A binder for this site had to reconcile two kinds of chemistry. The target, a HAD family phosphatase from a bacterium of the candidate phyla, offered helices and loops in which aromatic and aliphatic side chains lay among charged ones. Covering the oily groups could release water, but burying a charge or polar group without a partner would carry a cost.

The target sequence was: MIYRAIIFDFFGVVGQSTYQLVGEDYTYTEAQNAQLHDLHKAFDNGFVGDQEFLQTYARIIGLPYEKFIKKYYTSEQRFRNSYAVLALVESLKKDYKVGLLSNVGQDAYTKFIEPIVHHFDEVVTSYDAQLAKPERAIFELMAHKLGVDVSECIMIDDSESNCEGARAAGMQAICFTTLDNLKQTLRIYLIQ

The starting design, a 63-residue minibinder, was: MTEEEKEKFYKAMRKDLKMILKDAEKVKEALENGESPEEVLEKVEFLEEQIDFFMLIFDDFKN

Backbone model:
């Protein structure tokens, strides 16, 4: 197989975060989990804005808004880019098209992704496209923007369901764990 | 190299440099807020990673 494009997820791959401590620290009822799942999905896809997301989240988990906001923004302040992954991105651009494909809302995009989009050939976000991983259509859109066939793409994502979605769309996928594992796996796939 | 390619590179470098400056301010704030030496060191080490990356891109462009 000849690959011409490498596509990176942002959250959990390029961007590393210890945010979401509120959700990880609490045991929620089945109803709360369902509501949070729907809310996160809408927010990640860009269908709801930051203010509505935060207000609704606090209401669902039963925290006073002020307390919730402090925990939420404290978690986001610990976010950082992996410049080792960005160095890999830049090295790959010598021989490949390199894309960024993220399920993200507009405010998170502006804060975390927009500052580094210049390192990628093409960027697709769920809020702008109104499509989301793992749906086939967003992977097809990504390949189209890169000017390649889906079969010529490798998707790098830390979510198993997104990797399976990419494979179902006709891409190769690597489920991200460590940068060293990624580099080794890419070497195997990109050997000609 | 075209003038358009140079302008695009300078714009990209300036964006990366603004991020480095912003994160240097976070190190200063961490010290002023009394964060632990371990937390401050981690922020400094991250700043060094950003600078190493900046230099990598700069050196590649020059060559």

Every structure and every verdict on binding here came from computation, not measurement.

The binder presented two helices. From the first, A12, K15 and D16 gathered around the target's H118, while M19 lay against its P115 and I116. From the second, E42, F46, Q50, F53, I57 and D60 spanned the target from R80 to K94. This design served as the current lead, to which mutations were applied until a better one replaced it.

F46M + F53Y made the binder much less likely to bind, by the model. In the lead, F46 had rested on the target's R80 and Y83, and F53 on its Y83, L86, A87, E90 and H119. The variant had no dependable placement. Losing a flat ring at 46 or adding a hydroxyl at 53 could each have disturbed that packing.

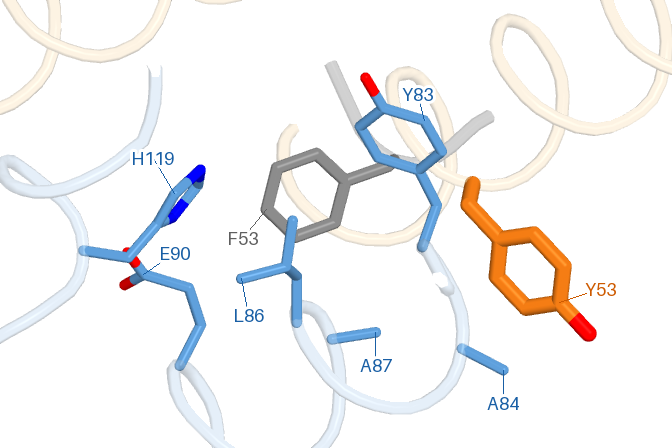
F53Y beside target Y83, L86, A87, E90 and H119, with the old side chain gray, the new one orange and the target's residues blue. These views use one predicted model apiece and draw its polar contacts as dashes; only those that persist from model to model count as bonds in the text.

With K15S + D16I, the modelled likelihood of binding fell. Serine lost the lysine's contact with target H118, and isoleucine could not make the aspartate's hydrogen bonds to H118 and H119. The binder sat differently, with I16 against target Y83, L86, A87 and H119. That largely hydrophobic contact apparently did not repay what was lost.

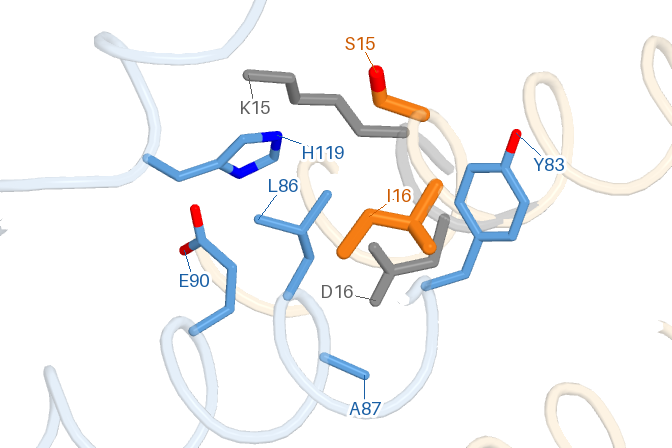
D16I and K15S near target Y83, L86, A87 and H119, with the old binder laid onto the new pose.

D16A + M19L gave a design far less likely to bind in the model, and its position became uncertain. Alanine removed the carboxylate that had engaged both target histidines, while leucine put a branched chain where methionine had met target P115 and I116. The missing hydrogen bonds were a plausible cause, though not an isolated one.

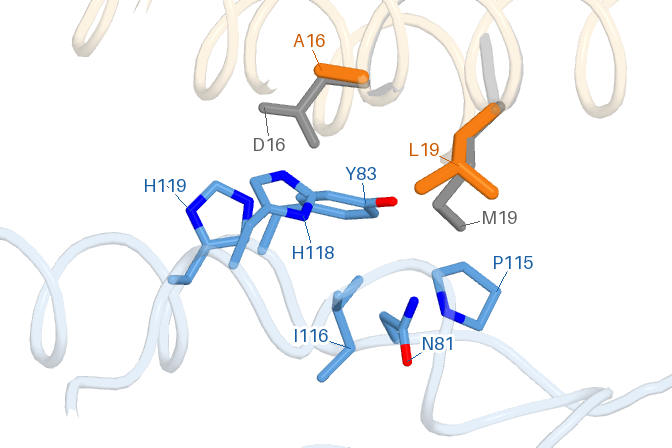
M19L and D16A with target P115, I116, H118 and H119.

For A12Q + F46Y, the model judged binding much less likely. A long amide replaced the methyl group against target H118, and the ring beside target R80 and Y83 gained a hydroxyl. With no reliable arrangement to inspect, neither mutation could be singled out.

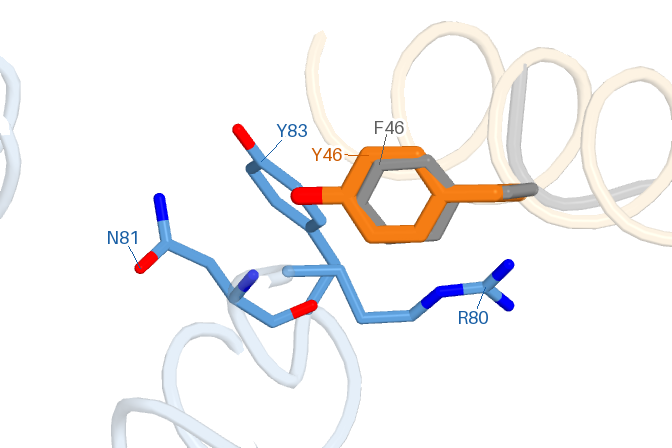
F46Y beside target R80, N81 and Y83.

A12I + M19Q sharply lowered the predicted chance of binding. The pair added branched bulk next to target H118 and made the contact with target P115 and I116 more polar. The model could no longer settle the binder on the site, leaving the cause open.

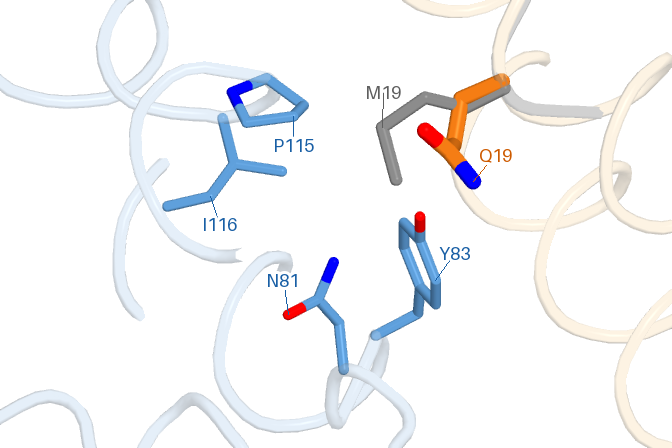
M19Q near target Y83, P115 and I116.

The design carrying A12K + F46M was much less likely to bind, by the model. Long, flexible chains replaced the compact alanine at target H118 and the rigid ring at target R80 and Y83, and no well-defined complex emerged. Methionine at 46 had now failed twice, but never alone.

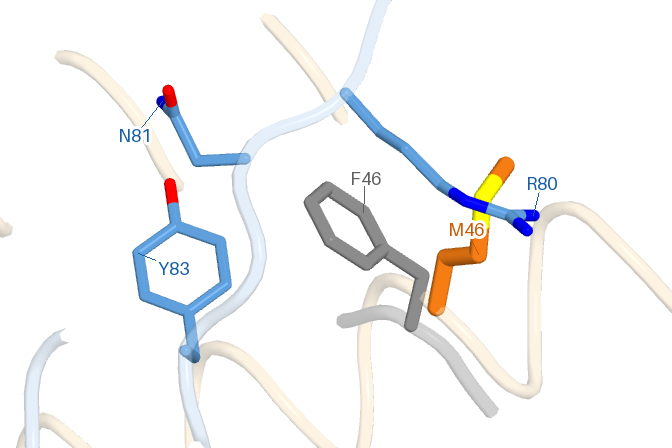
F46M beside target R80, N81 and Y83.

After F53N + L56D, binding looked far less likely to the model, which found no convincing fit. Asparagine could hardly cover the surface that F53 had, and aspartate brought a charge where leucine had only grazed target A87. The loss of nonpolar surface probably mattered.

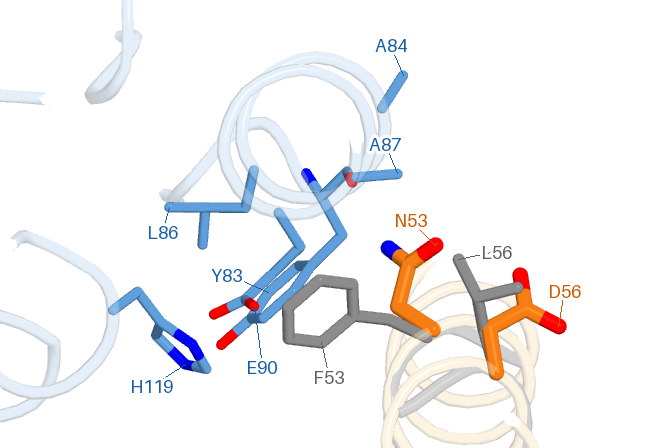
F53N and L56D facing target Y83, L86, A87, E90 and H119.

A12H + E42S was more likely to bind, by the model, and became the current lead. Histidine kept the contact with target H118, perhaps because one imidazole can lie favorably against another in a way that glutamine, isoleucine and lysine cannot. Serine exchanged a salt bridge and packing with target R80 for a hydrogen bond. That ion pair was therefore dispensable, although the gain could not be assigned to either mutation.

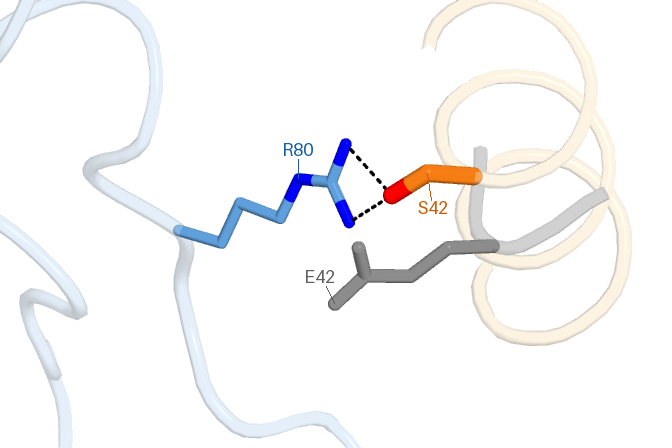
E42S beside target R80.

E49S + F53M left the new lead much less likely to bind, as modelled, and without a trustworthy orientation. E49 had only brushed target Y83, so suspicion fell mainly on position 53. Methionine preserved hydrophobicity there, but not the broad face that had rested on target Y83, L86 and A87.

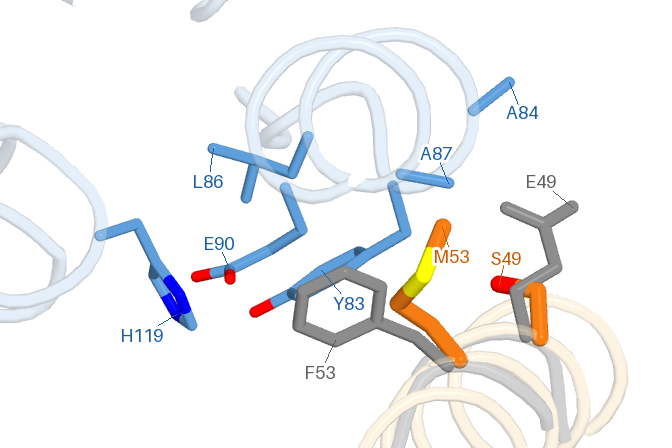
F53M and E49S near target Y83, L86, A87, E90 and H119.

With K43D + F53W, predicted binding became far less likely. The charge reversal affected a residue in only marginal contact with target R80, whereas tryptophan enlarged the central ring. No secure placement resulted, possibly because the indole was too large for the space between target Y83 and H119.

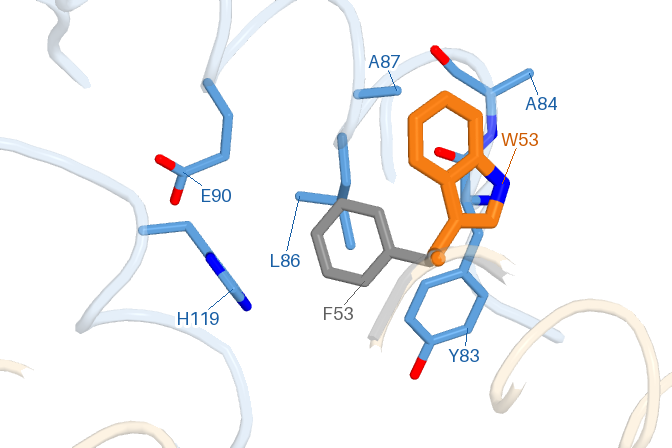
F53W among target Y83, L86, A87, E90 and H119.

The model rated K15F + F53I much less likely to bind and could not position it reliably. In this lead, K15 had formed a salt bridge and a backbone hydrogen bond with target E114, besides packing against P115 and H118. Phenylalanine could supply neither polar interaction, and isoleucine at 53 offered a short, branched group in place of a ring.

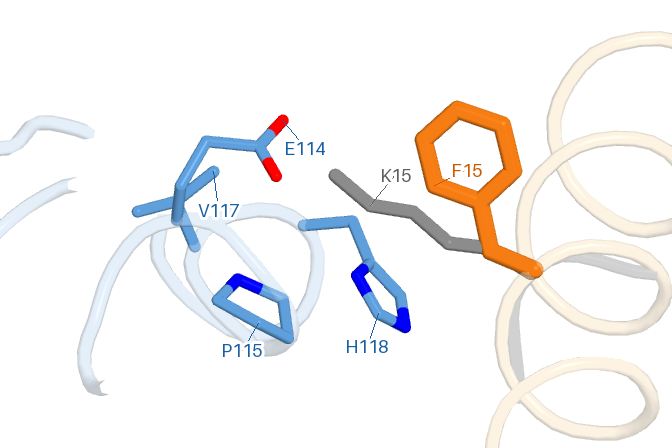
K15F near target E114, P115 and H118.

D23N + F46Y raised the modelled likelihood of binding, and both mutations were carried into the current lead. Position 23 made no lasting target contact before or after. Tyrosine retained the packing on target R80 and Y83 and added a hydrogen bond to the backbone of N81, while the binder's Q50 gained one to Y83. A hydroxyl with a ready partner was the likeliest explanation. It also suggested that the earlier failure of A12Q + F46Y owed more to glutamine or to the different background.

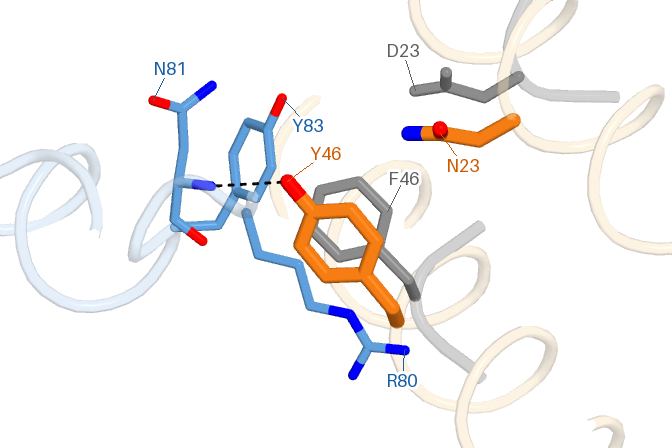
F46Y and D23N, with target R80, N81 and Y83.

E49M + F53Y made binding much less likely in the prediction, with no clear docking arrangement. Methionine replaced a glutamate at the fringe of target Y83, and tyrosine again took the central position. Unlike the hydroxyl at 46, one at 53 may have lacked room or a suitable partner.

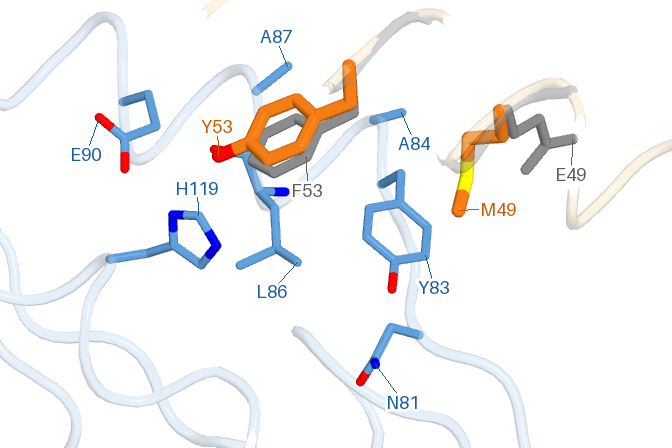
F53Y and E49M near target Y83, L86, A87, E90 and H119.

For D16W + Q50E, the computed chance of binding dropped steeply and the binder's placement became unreliable. Tryptophan displaced the small acceptor serving target H118 and H119, and glutamate put a charge where an amide had bonded to target Y83. Large, medium and small nonpolar replacements for D16 had now all accompanied losses.

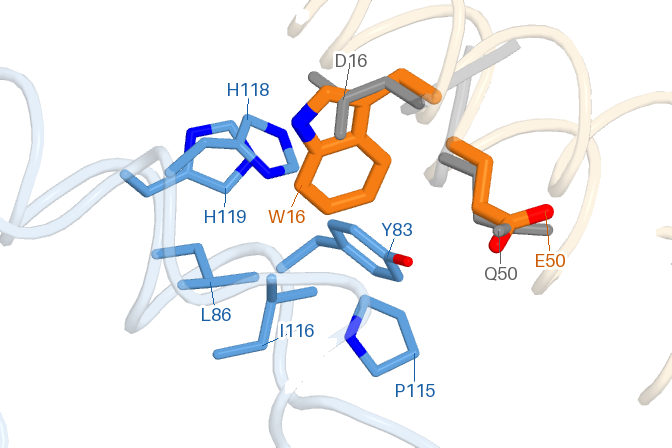
D16W and Q50E with target Y83, H118 and H119.

Y46F + F53Y was far less likely to bind, by the model. In effect it moved a hydroxyl from one ring to the other, giving up the bond to the backbone of target N81, and no credible complex remained. Since earlier leads had been well placed with F46, tyrosine at 53 was the stronger suspect.

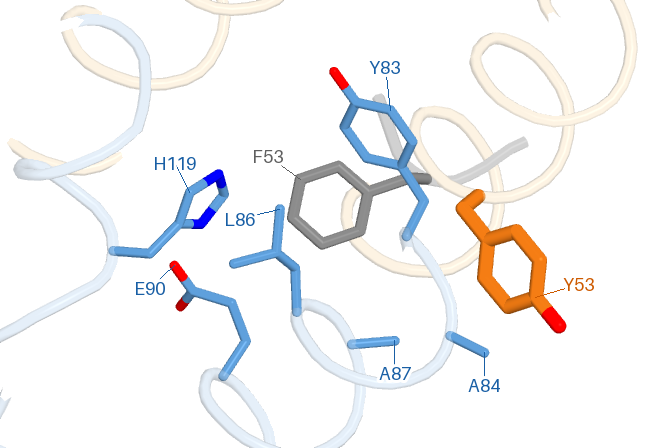
F53Y among target Y83, L86, A87, E90 and H119.

M19A + S42G left the predicted likelihood of binding about the same, and the lead stood. Alanine gave up the packing on target P115 and I116 and only skimmed Y83, while glycine lost the hydrogen bond to target R80. The binder's K15 also lost its salt bridge to target E114. These contacts seemed to contribute little overall.

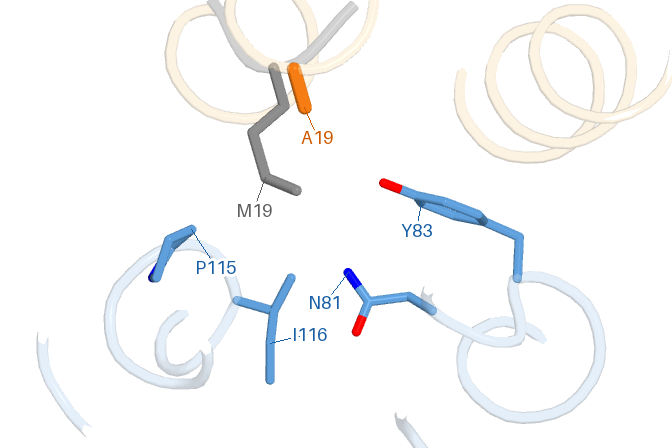
M19A near target Y83, P115 and I116.

With K15L + D60S, the design was about as likely to bind as the lead, by the model, and was not adopted. Leucine still lay against target H118 but lost E114 and P115, and serine abandoned the salt bridge to target K94. Ion pairs at the edge of an interface compete with water, which may explain the indifference.

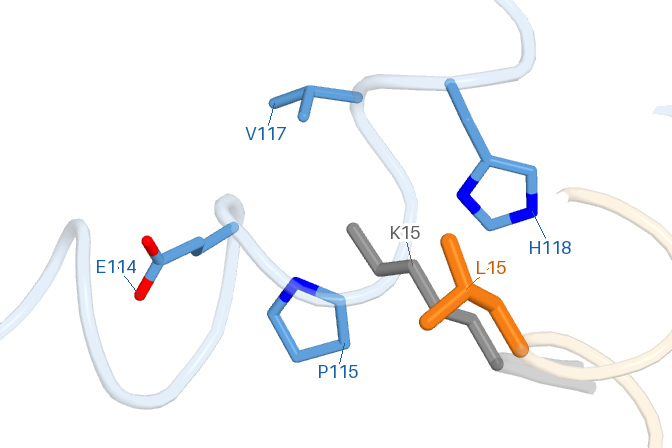
K15L beside target E114, P115 and H118.

M19Q + D60E produced a design that the model found more likely to bind, and it became the current lead. Glutamine kept the contact with target P115 but not I116, and the longer glutamate maintained the salt bridge to target K94. Elsewhere, the binder's H12 gained a backbone hydrogen bond with target H118, its K22 a salt bridge to target E76, and its K26 a hydrogen bond to the E76 backbone. K15 let go of target E114 and P115. The gain may thus have come from a resettling of the first helix, with neither mutation separately credited. Glutamine at 19, previously tried with A12I, was evidently tolerable in this setting.

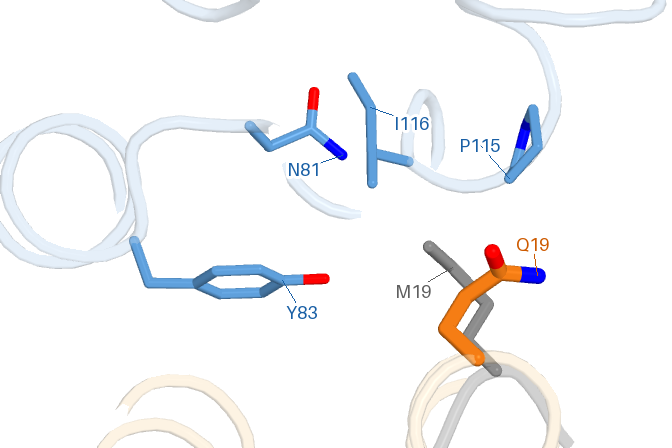
M19Q near target Y83, P115 and I116.

That design was the best overall. It carried A12H + M19Q + D23N + E42S + F46Y + D60E and was predicted to be far more likely to bind than the start, with a confidently modelled interface.

Its sequence was: MTEEEKEKFYKHMRKDLKQILKNAEKVKEALENGESPEEVLSKVEYLEEQIDFFMLIFDEFKN

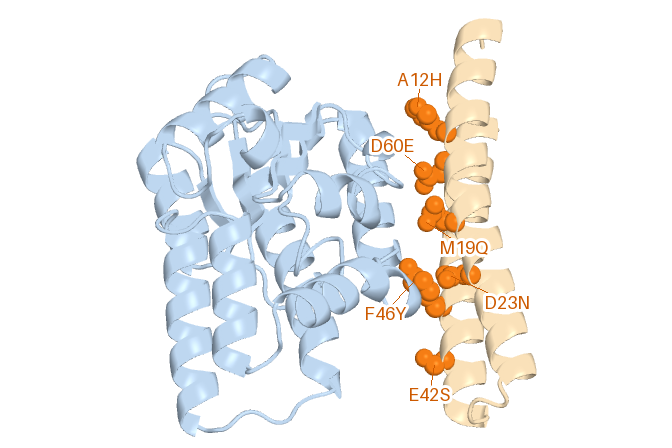
The final complex, with the target pale blue, the binder pale orange and the side chains that differ from the start as orange spheres.

The predictions favored phenylalanine at binder position 53, against target Y83, L86, A87, E90 and H119, and aspartate at 16, hydrogen bonded to target H118 and H119. Every replacement at either position fared worse, although each came with a second mutation. Around these, the preferred residues were histidine at 12 against target H118, tyrosine at 46 reaching the target's N81 backbone, and glutamine at 50 bonded to target Y83.

The margins allowed more latitude. The best design placed serine at 42 by target R80, glutamine at 19 by P115, lysines at 22 and 26 by E76 and Q77, and glutamate at 60 by K94, but positions 15, 19, 42 and 60 could all lose contacts with little predicted cost. The changes to avoid, by the model, were reshaping or hydroxylating the ring at 53, making 16 nonpolar and, less certainly, putting methionine at 46 or a bulky nonaromatic side chain at 12.